Side-chain edits in a minibinder designed against a transposase family protein

The target is a transposase family protein from Pseudomonadota.

Target sequence: MTVVTVGIDLAKNVFAVHGVNAAGKAVLVKPLVRRAKLLELIATLPACLIGIEACTGAHYWAREFQKMGHTVRIMAPQLVSPYRMGGRHGKNDAADAAAICEAVTRPNMRFVPIKSVEQQGQLFVHRAHQGYVSERTALINRIRGLLSELGIVLPQVQNGI

Starting binder, 63 residues: SMLEKAADIVVATWYKTGDQRLHEIVEILEIMIAESPNPEEAEIDYQFGKALYEAMKEYYKAV

Modelled complex:
């Protein structure tokens, strides 16, 4: 069955994709998509309607998906929120993507205009970070901690971490 | 890169198990992959990524 509507949860460092056919049946469910893989996945789809929530990066992704020939709609998170209120087991990124997918098809849904690169450029200049080496060690130590909870212990790297 | 290879096998393991700790590991790896490392960080990333990839291959088979 051909995907006609896709909802994408972009709120984290990884993404969730939910695609439905014309009957509204889920036919594409990818609850964990790496950033490098998102464009590849969406590029494989025939032209369809893509819903996303307004967030940091939403306008970038919207422009990329538009270049592929998709119709892209950005929605304010408060307008998507009611579609997350269900009795489903556990709240997760897959359920969020499904809610976005449902919301984008609603007849009275309101959409945010997609900003050009020029309209966004100045906002990203203010997000510079410092302390890169110490932050990277902390990230590695966090992964080691999570692995130890799974019974996995990795060899130390050369610098002792 | 070895971090990317490691992330791919952690993703596959998450699909197999649903363990949220694996999901969090992928999120952290994506932060590291998105940032440009200096040469010292790149060597650390390679050694860590290689170790993680090999351990996760074994873990994937076991679960």
């Amino acid at each position: 069955m051909t995907v006609v509507t896709v909802g994408i949860d972009l709120a984290k460092n990884v993404f969730a994709v939910h695609g439905v056919n014309a009957a509204g049946k889920a036919v594409l469910v990818k609850p964990l998509v790496r950033r490098a893989k998102l464009l590849e996945l969406i590029a494989t789809l025939p032209a369809c309607l893509i819903g996303i929530e307004a967030c940091t990066g939403a306008h970038y992704w919207a422009r990329e998906f538009q270049k592929m020939g998709h119709t892209v709609r950005i929605m304010a998170p408060q307008l998507v929120s009611p579609y997350r209120m269900g009795g489903r087991h556990g709240k997760n990124d897959a359920a969020d993507a499904a809610a976005i997918c449902e919301a984008v098809t609603r007849p009275n849904m309101r959409f945010v205009p997609i900003k050009s690169v020029e309209q966004q450029g100045q906002l990203f200049v203010h997000r510079a970070h410092q302390g890169y080496v110490s932050e990277r060690t902390a990230l590695i130590n966090r992964i080691r901690g999570l692995l130890s909870e799974l019974g996995i212990v990795l060899p130390q790297v050369q610098n002792g971490i | 890169s070895m971090l990317e290879k490691a992330a791919d096998i952690v993703v596959a393991t998450w699909y197999k198990t649903g363990d949220q700790r694996l999901h969090e590991i992928v999120e952290i790896l994506e932060i590291m992959i998105a940032e440009s490392p200096n040469p010292e960080e790149a060597e650390i990333d390679y050694q860590f990524g290689k170790a993680l990839y090999e351990a996760m291959k074994e873990y994937y088979k076991a679960v």

Every structure and binding outcome here comes from computation, and none from measurement.

For the mutant carrying the binder edits E4D and R21K, predicted binding improves over the starting design. In helix 1, E4 only grazes target R34, whereas D4 forms a salt bridge and a backbone hydrogen bond with it. In helix 2, K21 still lies against target L146, E149 and L150 but gives up the arginine's polar bonds to E149. Better engagement of R34 may account for the gain, although neither edit is tested alone. This mutant becomes the baseline, the design on which later edits are made and judged.

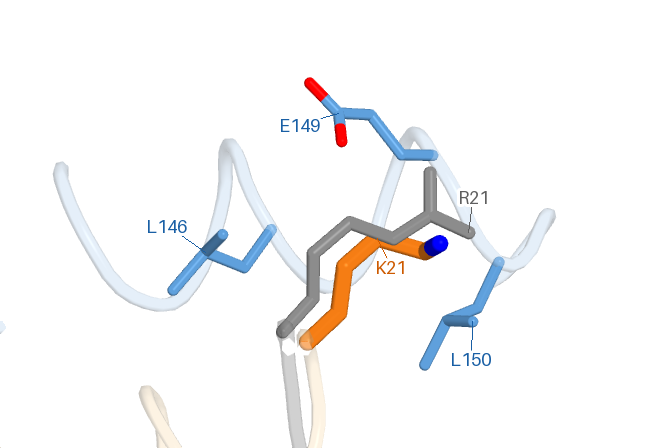
R21K beside target L146, E149 and L150, with the old side chain in gray, the new one in orange and target residues in blue. In every panel, a dashed line is a polar contact in that particular model; the description keeps to bonds found in a majority of the models.

Modelled binding after A34Y and F48M remains comparable, and the baseline stands. Y34 reaches target R35, which the alanine does not. In helix 3, F48 contacts target I140, I143, R144 and L154, while M48 retains only I140. The changes may offset each other.

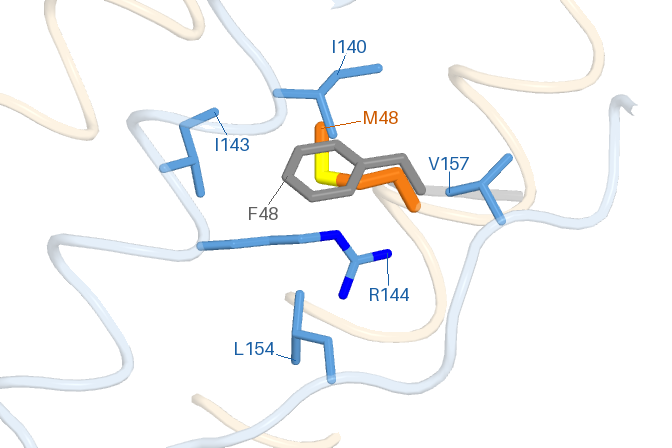
F48M with target I140, I143, R144, L154 and V157.

E27M with E40A makes the binder bind worse in the prediction, and both are dropped. M27 keeps the contact with target V14 and removes a negative charge near target D93, while binder position 40 stays clear of the target. The contacts do not explain the loss.

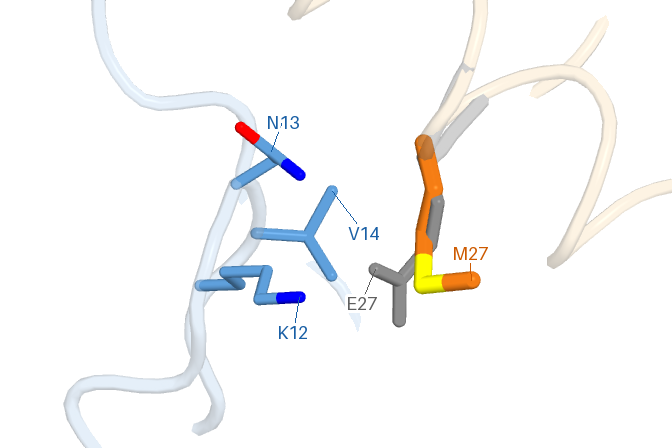
E27M with target K12, N13 and V14.

In the computational screen, H23Y is predicted to leave binding unchanged. Like the histidine, this helix 2 tyrosine touches target L32 and hydrogen-bonds to target D93, and its larger ring also reaches V14. The added contact brings no clear benefit, and the baseline keeps H23.

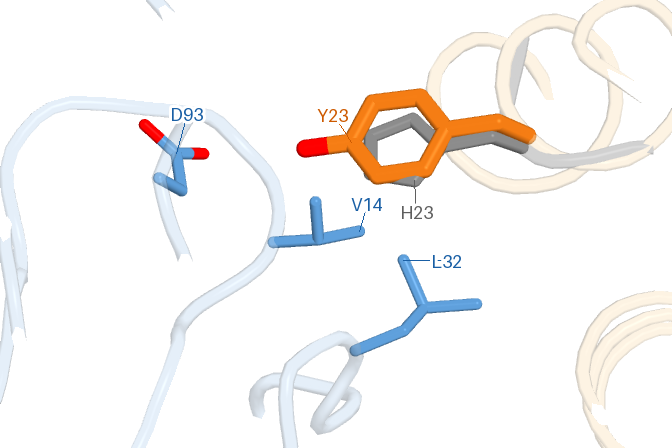
H23Y with target V14, L32 and D93.

The V26L and I28Y mutant shows greatly reduced predicted binding and is discarded. Both helix 2 side chains keep their partners, with L26 extending to target R34 and Y28 to target L146. However, binder D8 loses its salt bridge to target K37, and binder E30 its hydrogen bond to the target R35 backbone. Extra bulk at either position may disturb an already close fit.

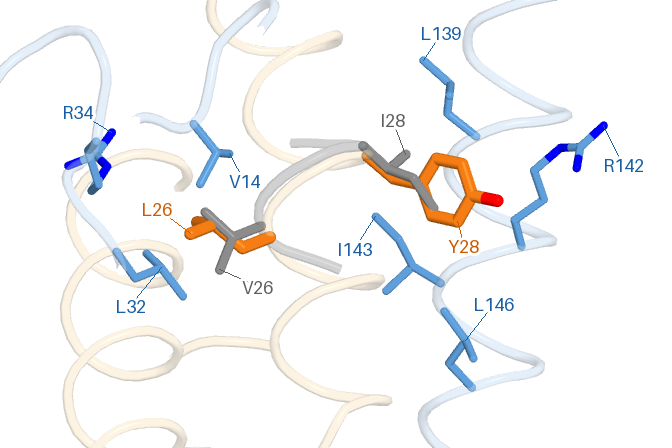
V26L and I28Y with target V14, L32, R34, L139, R142, I143 and L146.

E30D is a large predicted loss for binding and is not kept. In helix 2, E30 touches target N13, forms a salt bridge with target R34 and hydrogen-bonds to the R35 backbone. Aspartate, one methylene shorter, holds on to R34 alone. Since the charge is unchanged, the reach of the side chain appears to matter.

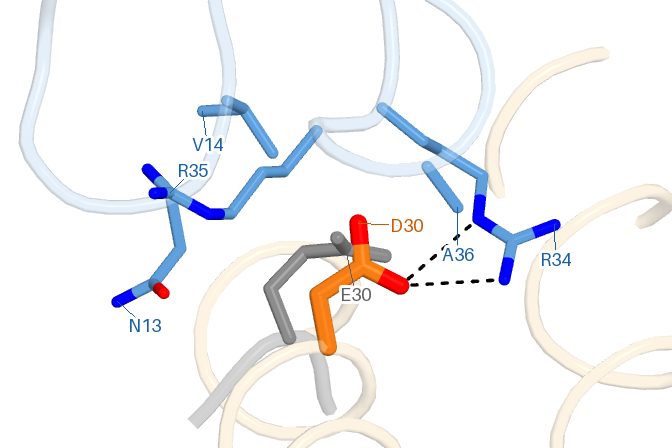
E30D with target N13, V14, R34, R35 and A36.

For the E24F mutant, predicted binding deteriorates sharply, so E24 stays. Both residues lie against target L146, and the contacts offer no clear cause. In the starting design and several mutants, E24 forms a salt bridge with target R142, so an acid may suit this helix 2 site even when that bridge is absent.

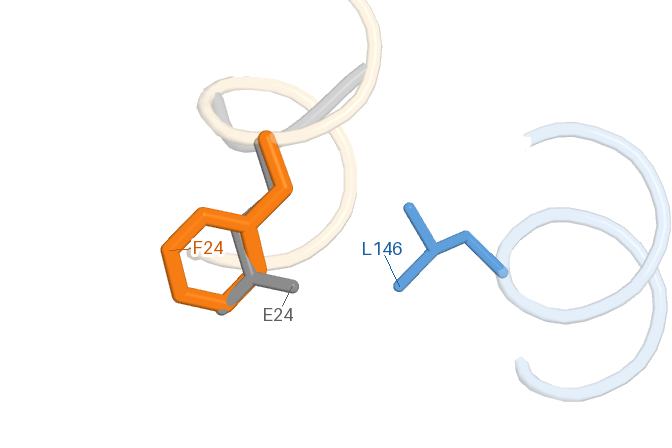
E24F with target L146.

Computed binding after W14Y and A62K remains comparable, and neither is adopted. Y14 covers target P31 and L32 as the tryptophan does, suggesting that a smaller aromatic ring suffices here in helix 1. Binder position 62 is off the interface with either residue.

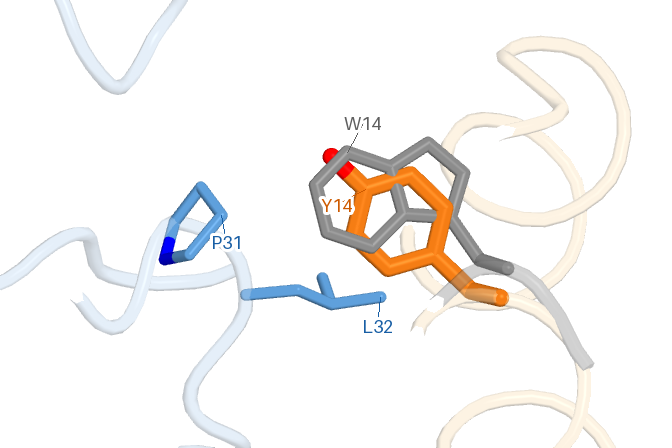
W14Y with target P31 and L32.

W14Y paired with E40A makes the binder bind no differently in the model, leaving the baseline as it is. Y14 again meets target P31 and L32, and A40 has no stable partner. That E40A is tolerated here points to E27M as the likelier cause of the earlier loss.

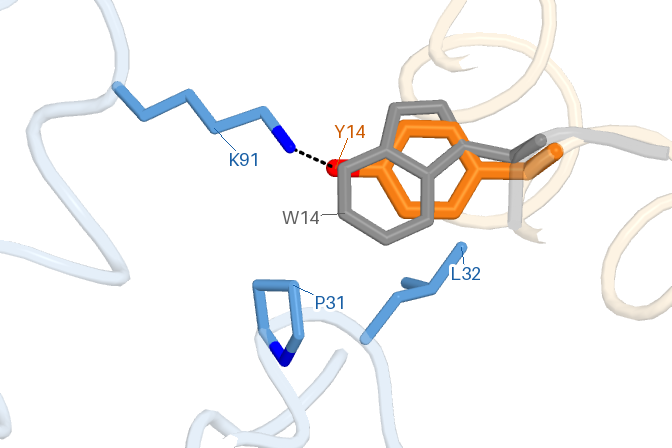
W14Y with target P31, L32 and K91.

In the screen, G18R is predicted to strengthen binding, and it joins the baseline. The glycine, in the loop between helices 1 and 2, makes no lasting contact, and the arginine only brushes target P31. The salt bridge from binder E24 to target R142 returns, while binder D4 loses its backbone hydrogen bond to target R34. These small changes leave the gain largely unexplained, although an effect on the loop's shape is possible.

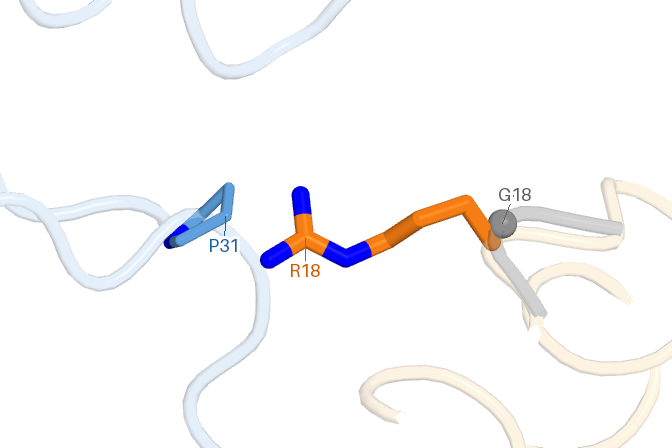
G18R with target P31.

The E30Y mutant shows much weaker predicted binding and is set aside. Tyrosine loses the glutamate's contacts with target N13 and R34 and finds no stable replacement. Binder A7, D8 and V11 also let go of R34, suggesting that E30 helps hold this arginine where helix 1 can meet it.

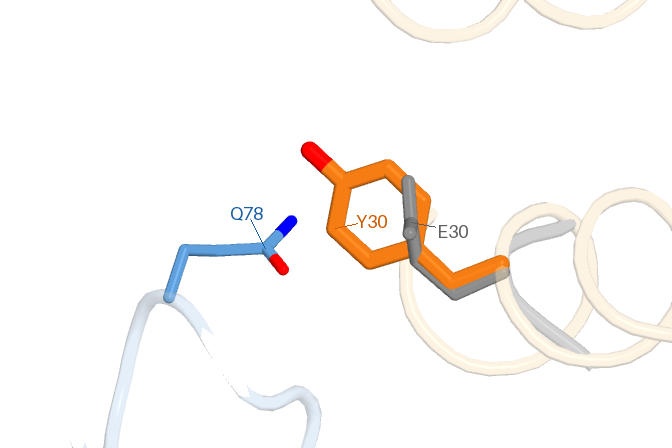
E30Y with target Q78, with the old binder overlaid on the new pose.

E30D with E41I is a large predicted loss for binding, and neither edit is retained. In helix 3, I41 trades the glutamate's contact and backbone hydrogen bond with target V133 for contacts with G131 and Y132, while staying against R136. D30 again misses target N13, although this time it bonds to both R34 and the R35 backbone. E30D alone is already costly, so E41I cannot be judged, and the R35 bond evidently does not rescue the shorter acid.

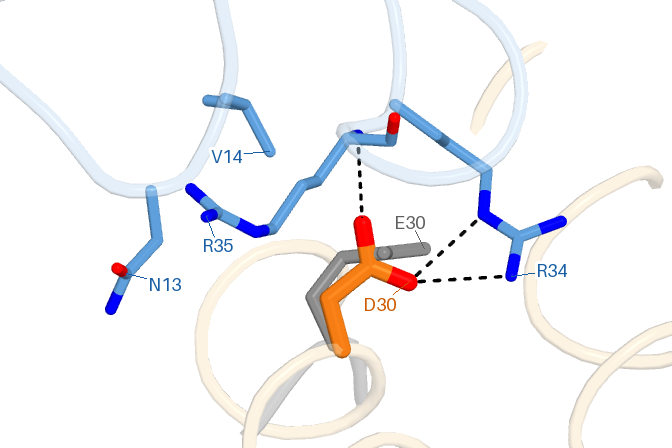
E30D with target N13, V14, R34 and R35.

For the D8Q and D19N mutant, predicted binding deteriorates severely, and the baseline is unchanged. D8 forms salt bridges from helix 1 to target R34 and K37, which neutral Q8 cannot. Loop position 19 only skims target L150 with either residue. The binder settles differently, and its D4 and A7 also part from target R34. Lost charge pairing at position 8 is the more plausible cause, though it is not isolated.

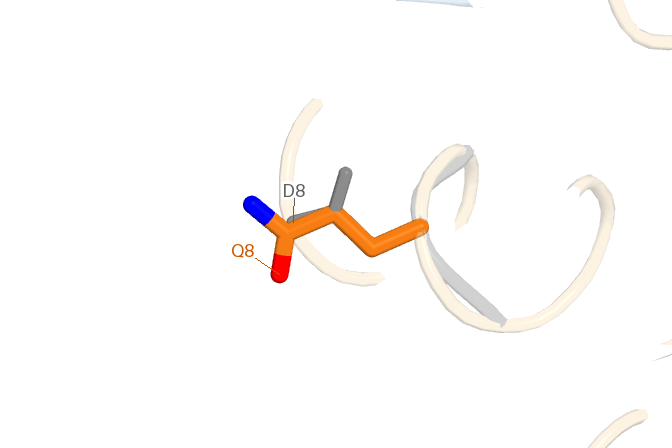
D8Q, with the old binder overlaid on the new pose and no target residue near enough to draw.

Modelled binding after Y15F and Q47T deteriorates greatly, so both are dropped. Y15 rests against target P31 and L32 and hydrogen-bonds to the L32 backbone, whereas phenylalanine, lacking the hydroxyl, keeps only P31. In helix 3, the shorter T47 no longer reaches target V157. Either loss could contribute.

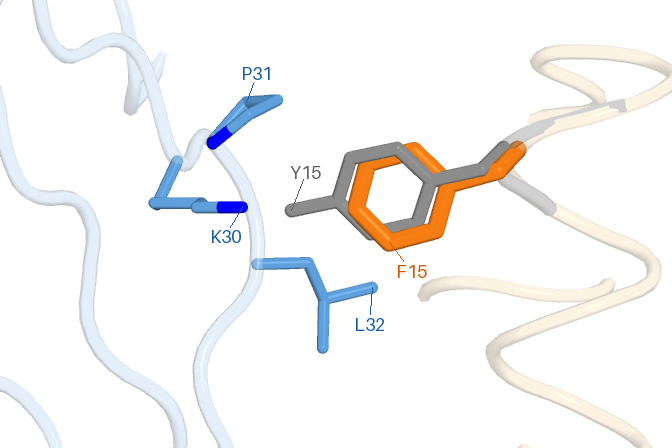
Y15F with target K30, P31 and L32.

A12D with H23Y makes the binder bind better in the prediction, and both enter the baseline. H23 at this stage touches only target L32, and Y23 adds V14 and a hydrogen bond to target D93. Binder D4 regains its backbone bond to target R34, and binder Y59 reaches target L150. D12, in helix 1, does not engage the target. Because H23Y alone is neutral on an earlier baseline, the gain may depend on A12D, on the presence of R18, or on both.

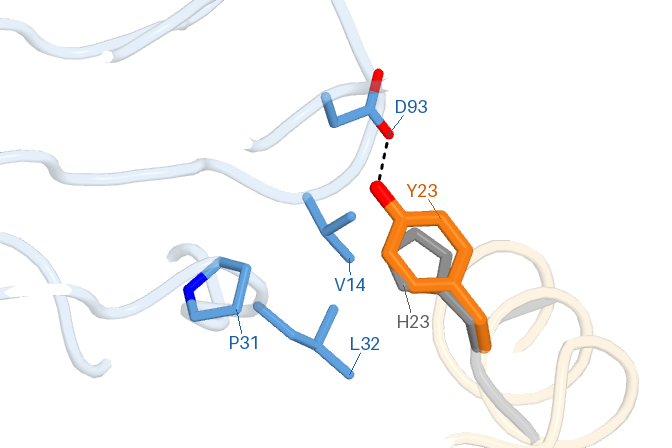
H23Y with target V14, P31, L32 and D93.

In the screen, Q47N with F48Y is predicted to weaken binding, and the pair is not carried forward. N47 retains only a faint contact with target V157. Y48 keeps target I140, I143 and L154 but exchanges R144 for V157, and binder I44 loses target I161. Shortening one side chain and adding a hydroxyl to its neighbour may loosen the fit on this largely nonpolar surface.

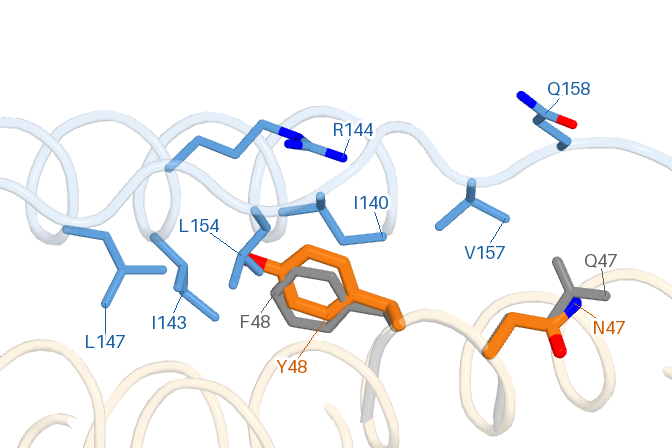
Q47N and F48Y with target I140, I143, R144, L147, L154, V157 and Q158.

The E24I and E27L mutant shows greatly reduced predicted binding and is discarded. I24 and L27 keep the glutamates' contacts with target L146 and V14, respectively. Elsewhere, binder D4 and E30 lose hydrogen bonds to target R34 and R35, and binder Y23 loses target V14. Together with E24F and E27M, this suggests that a nonpolar neighbour does not by itself call for a nonpolar side chain.

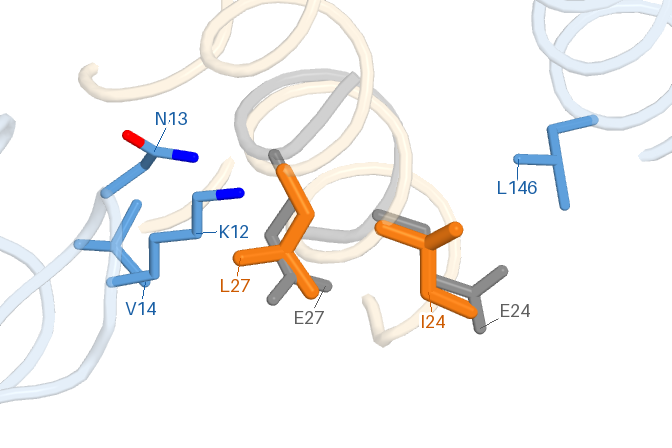
E24I and E27L with target K12, N13, V14 and L146.

E27F with M32Y is a predicted loss for binding, and the baseline stands. F27 contacts target N13 instead of V14. Y32, in helix 2, reproduces the methionine's contacts with target R136, L139 and I140, and binder E35 and E41 gain polar bonds to R136. The contacts do not clearly explain the decline, but it fits the trend for replacements of E27.

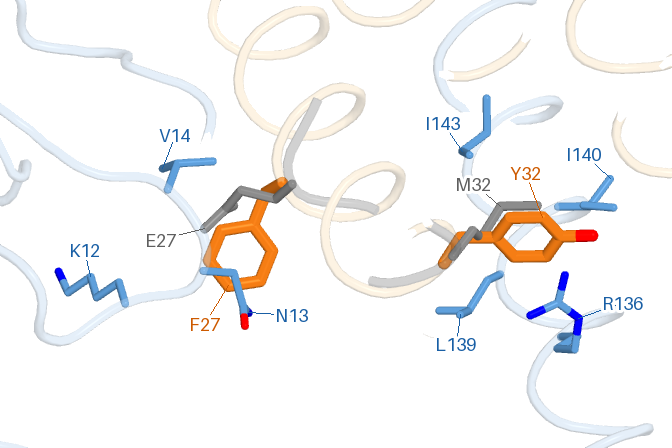
E27F and M32Y with target K12, N13, V14, R136, L139, I140 and I143.

For the R18Q and E30R mutant, predicted binding deteriorates steeply, and neither edit is kept. Q18 loses the arginine's light touch on target P31. R30 leaves target N13, R34 and R35, forming a salt bridge with target D93 and hydrogen bonds to the target backbone at V14 and P31. The binder moves, and its D4, A7 and D8 lose interactions with target R34. Charge reversal beside R34 is the likely cause, consistent with the other edits at position 30.

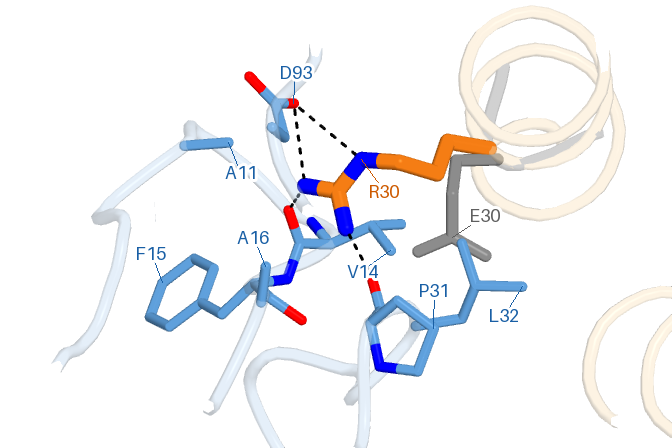
E30R with target V14, F15, P31, L32 and D93, with the old binder overlaid on the new pose.

The best design carries E4D, A12D, G18R, R21K and H23Y. It is predicted to bind far better than the starting design, with a confidently modelled interface.

Final binder: SMLDKAADIVVDTWYKTRDQKLYEIVEILEIMIAESPNPEEAEIDYQFGKALYEAMKEYYKAV

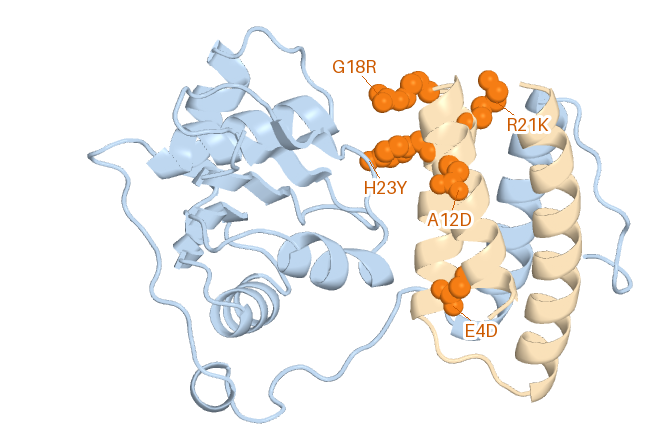
The final complex, with the target in pale blue, the binder in pale orange and side chains that differ from the start as orange spheres.

The predictions favor a binder that surrounds target R34 with acids: aspartates at positions 4 and 8, the latter also reaching target K37, and above all glutamate at 30, where shorter, aromatic and basic replacements all fare much worse. Around target V14, P31 and L32, they favor aromatic binder residues: tryptophan or tyrosine at 14, tyrosine with its backbone-bonding hydroxyl at 15, and tyrosine or histidine at 23, within reach of target D93. Arginine is preferred to glycine at loop position 18.

The target's nonpolar surface from L139 to V157 is covered by binder I25, I28, L29, M32, F48, L52 and Y59, with Q47 at its edge, while binder E35 and D45 pair with target R136. Several of these positions are never varied, so their roles rest on the models alone. The predictions argue against nonpolar replacements for binder E24 and E27 and, on the evidence of paired edits, against neutralizing D8, enlarging V26 and I28, or shortening Q47. Throughout, added contacts alone are a poor guide, and the favored designs preserve the charge pairing around target R34.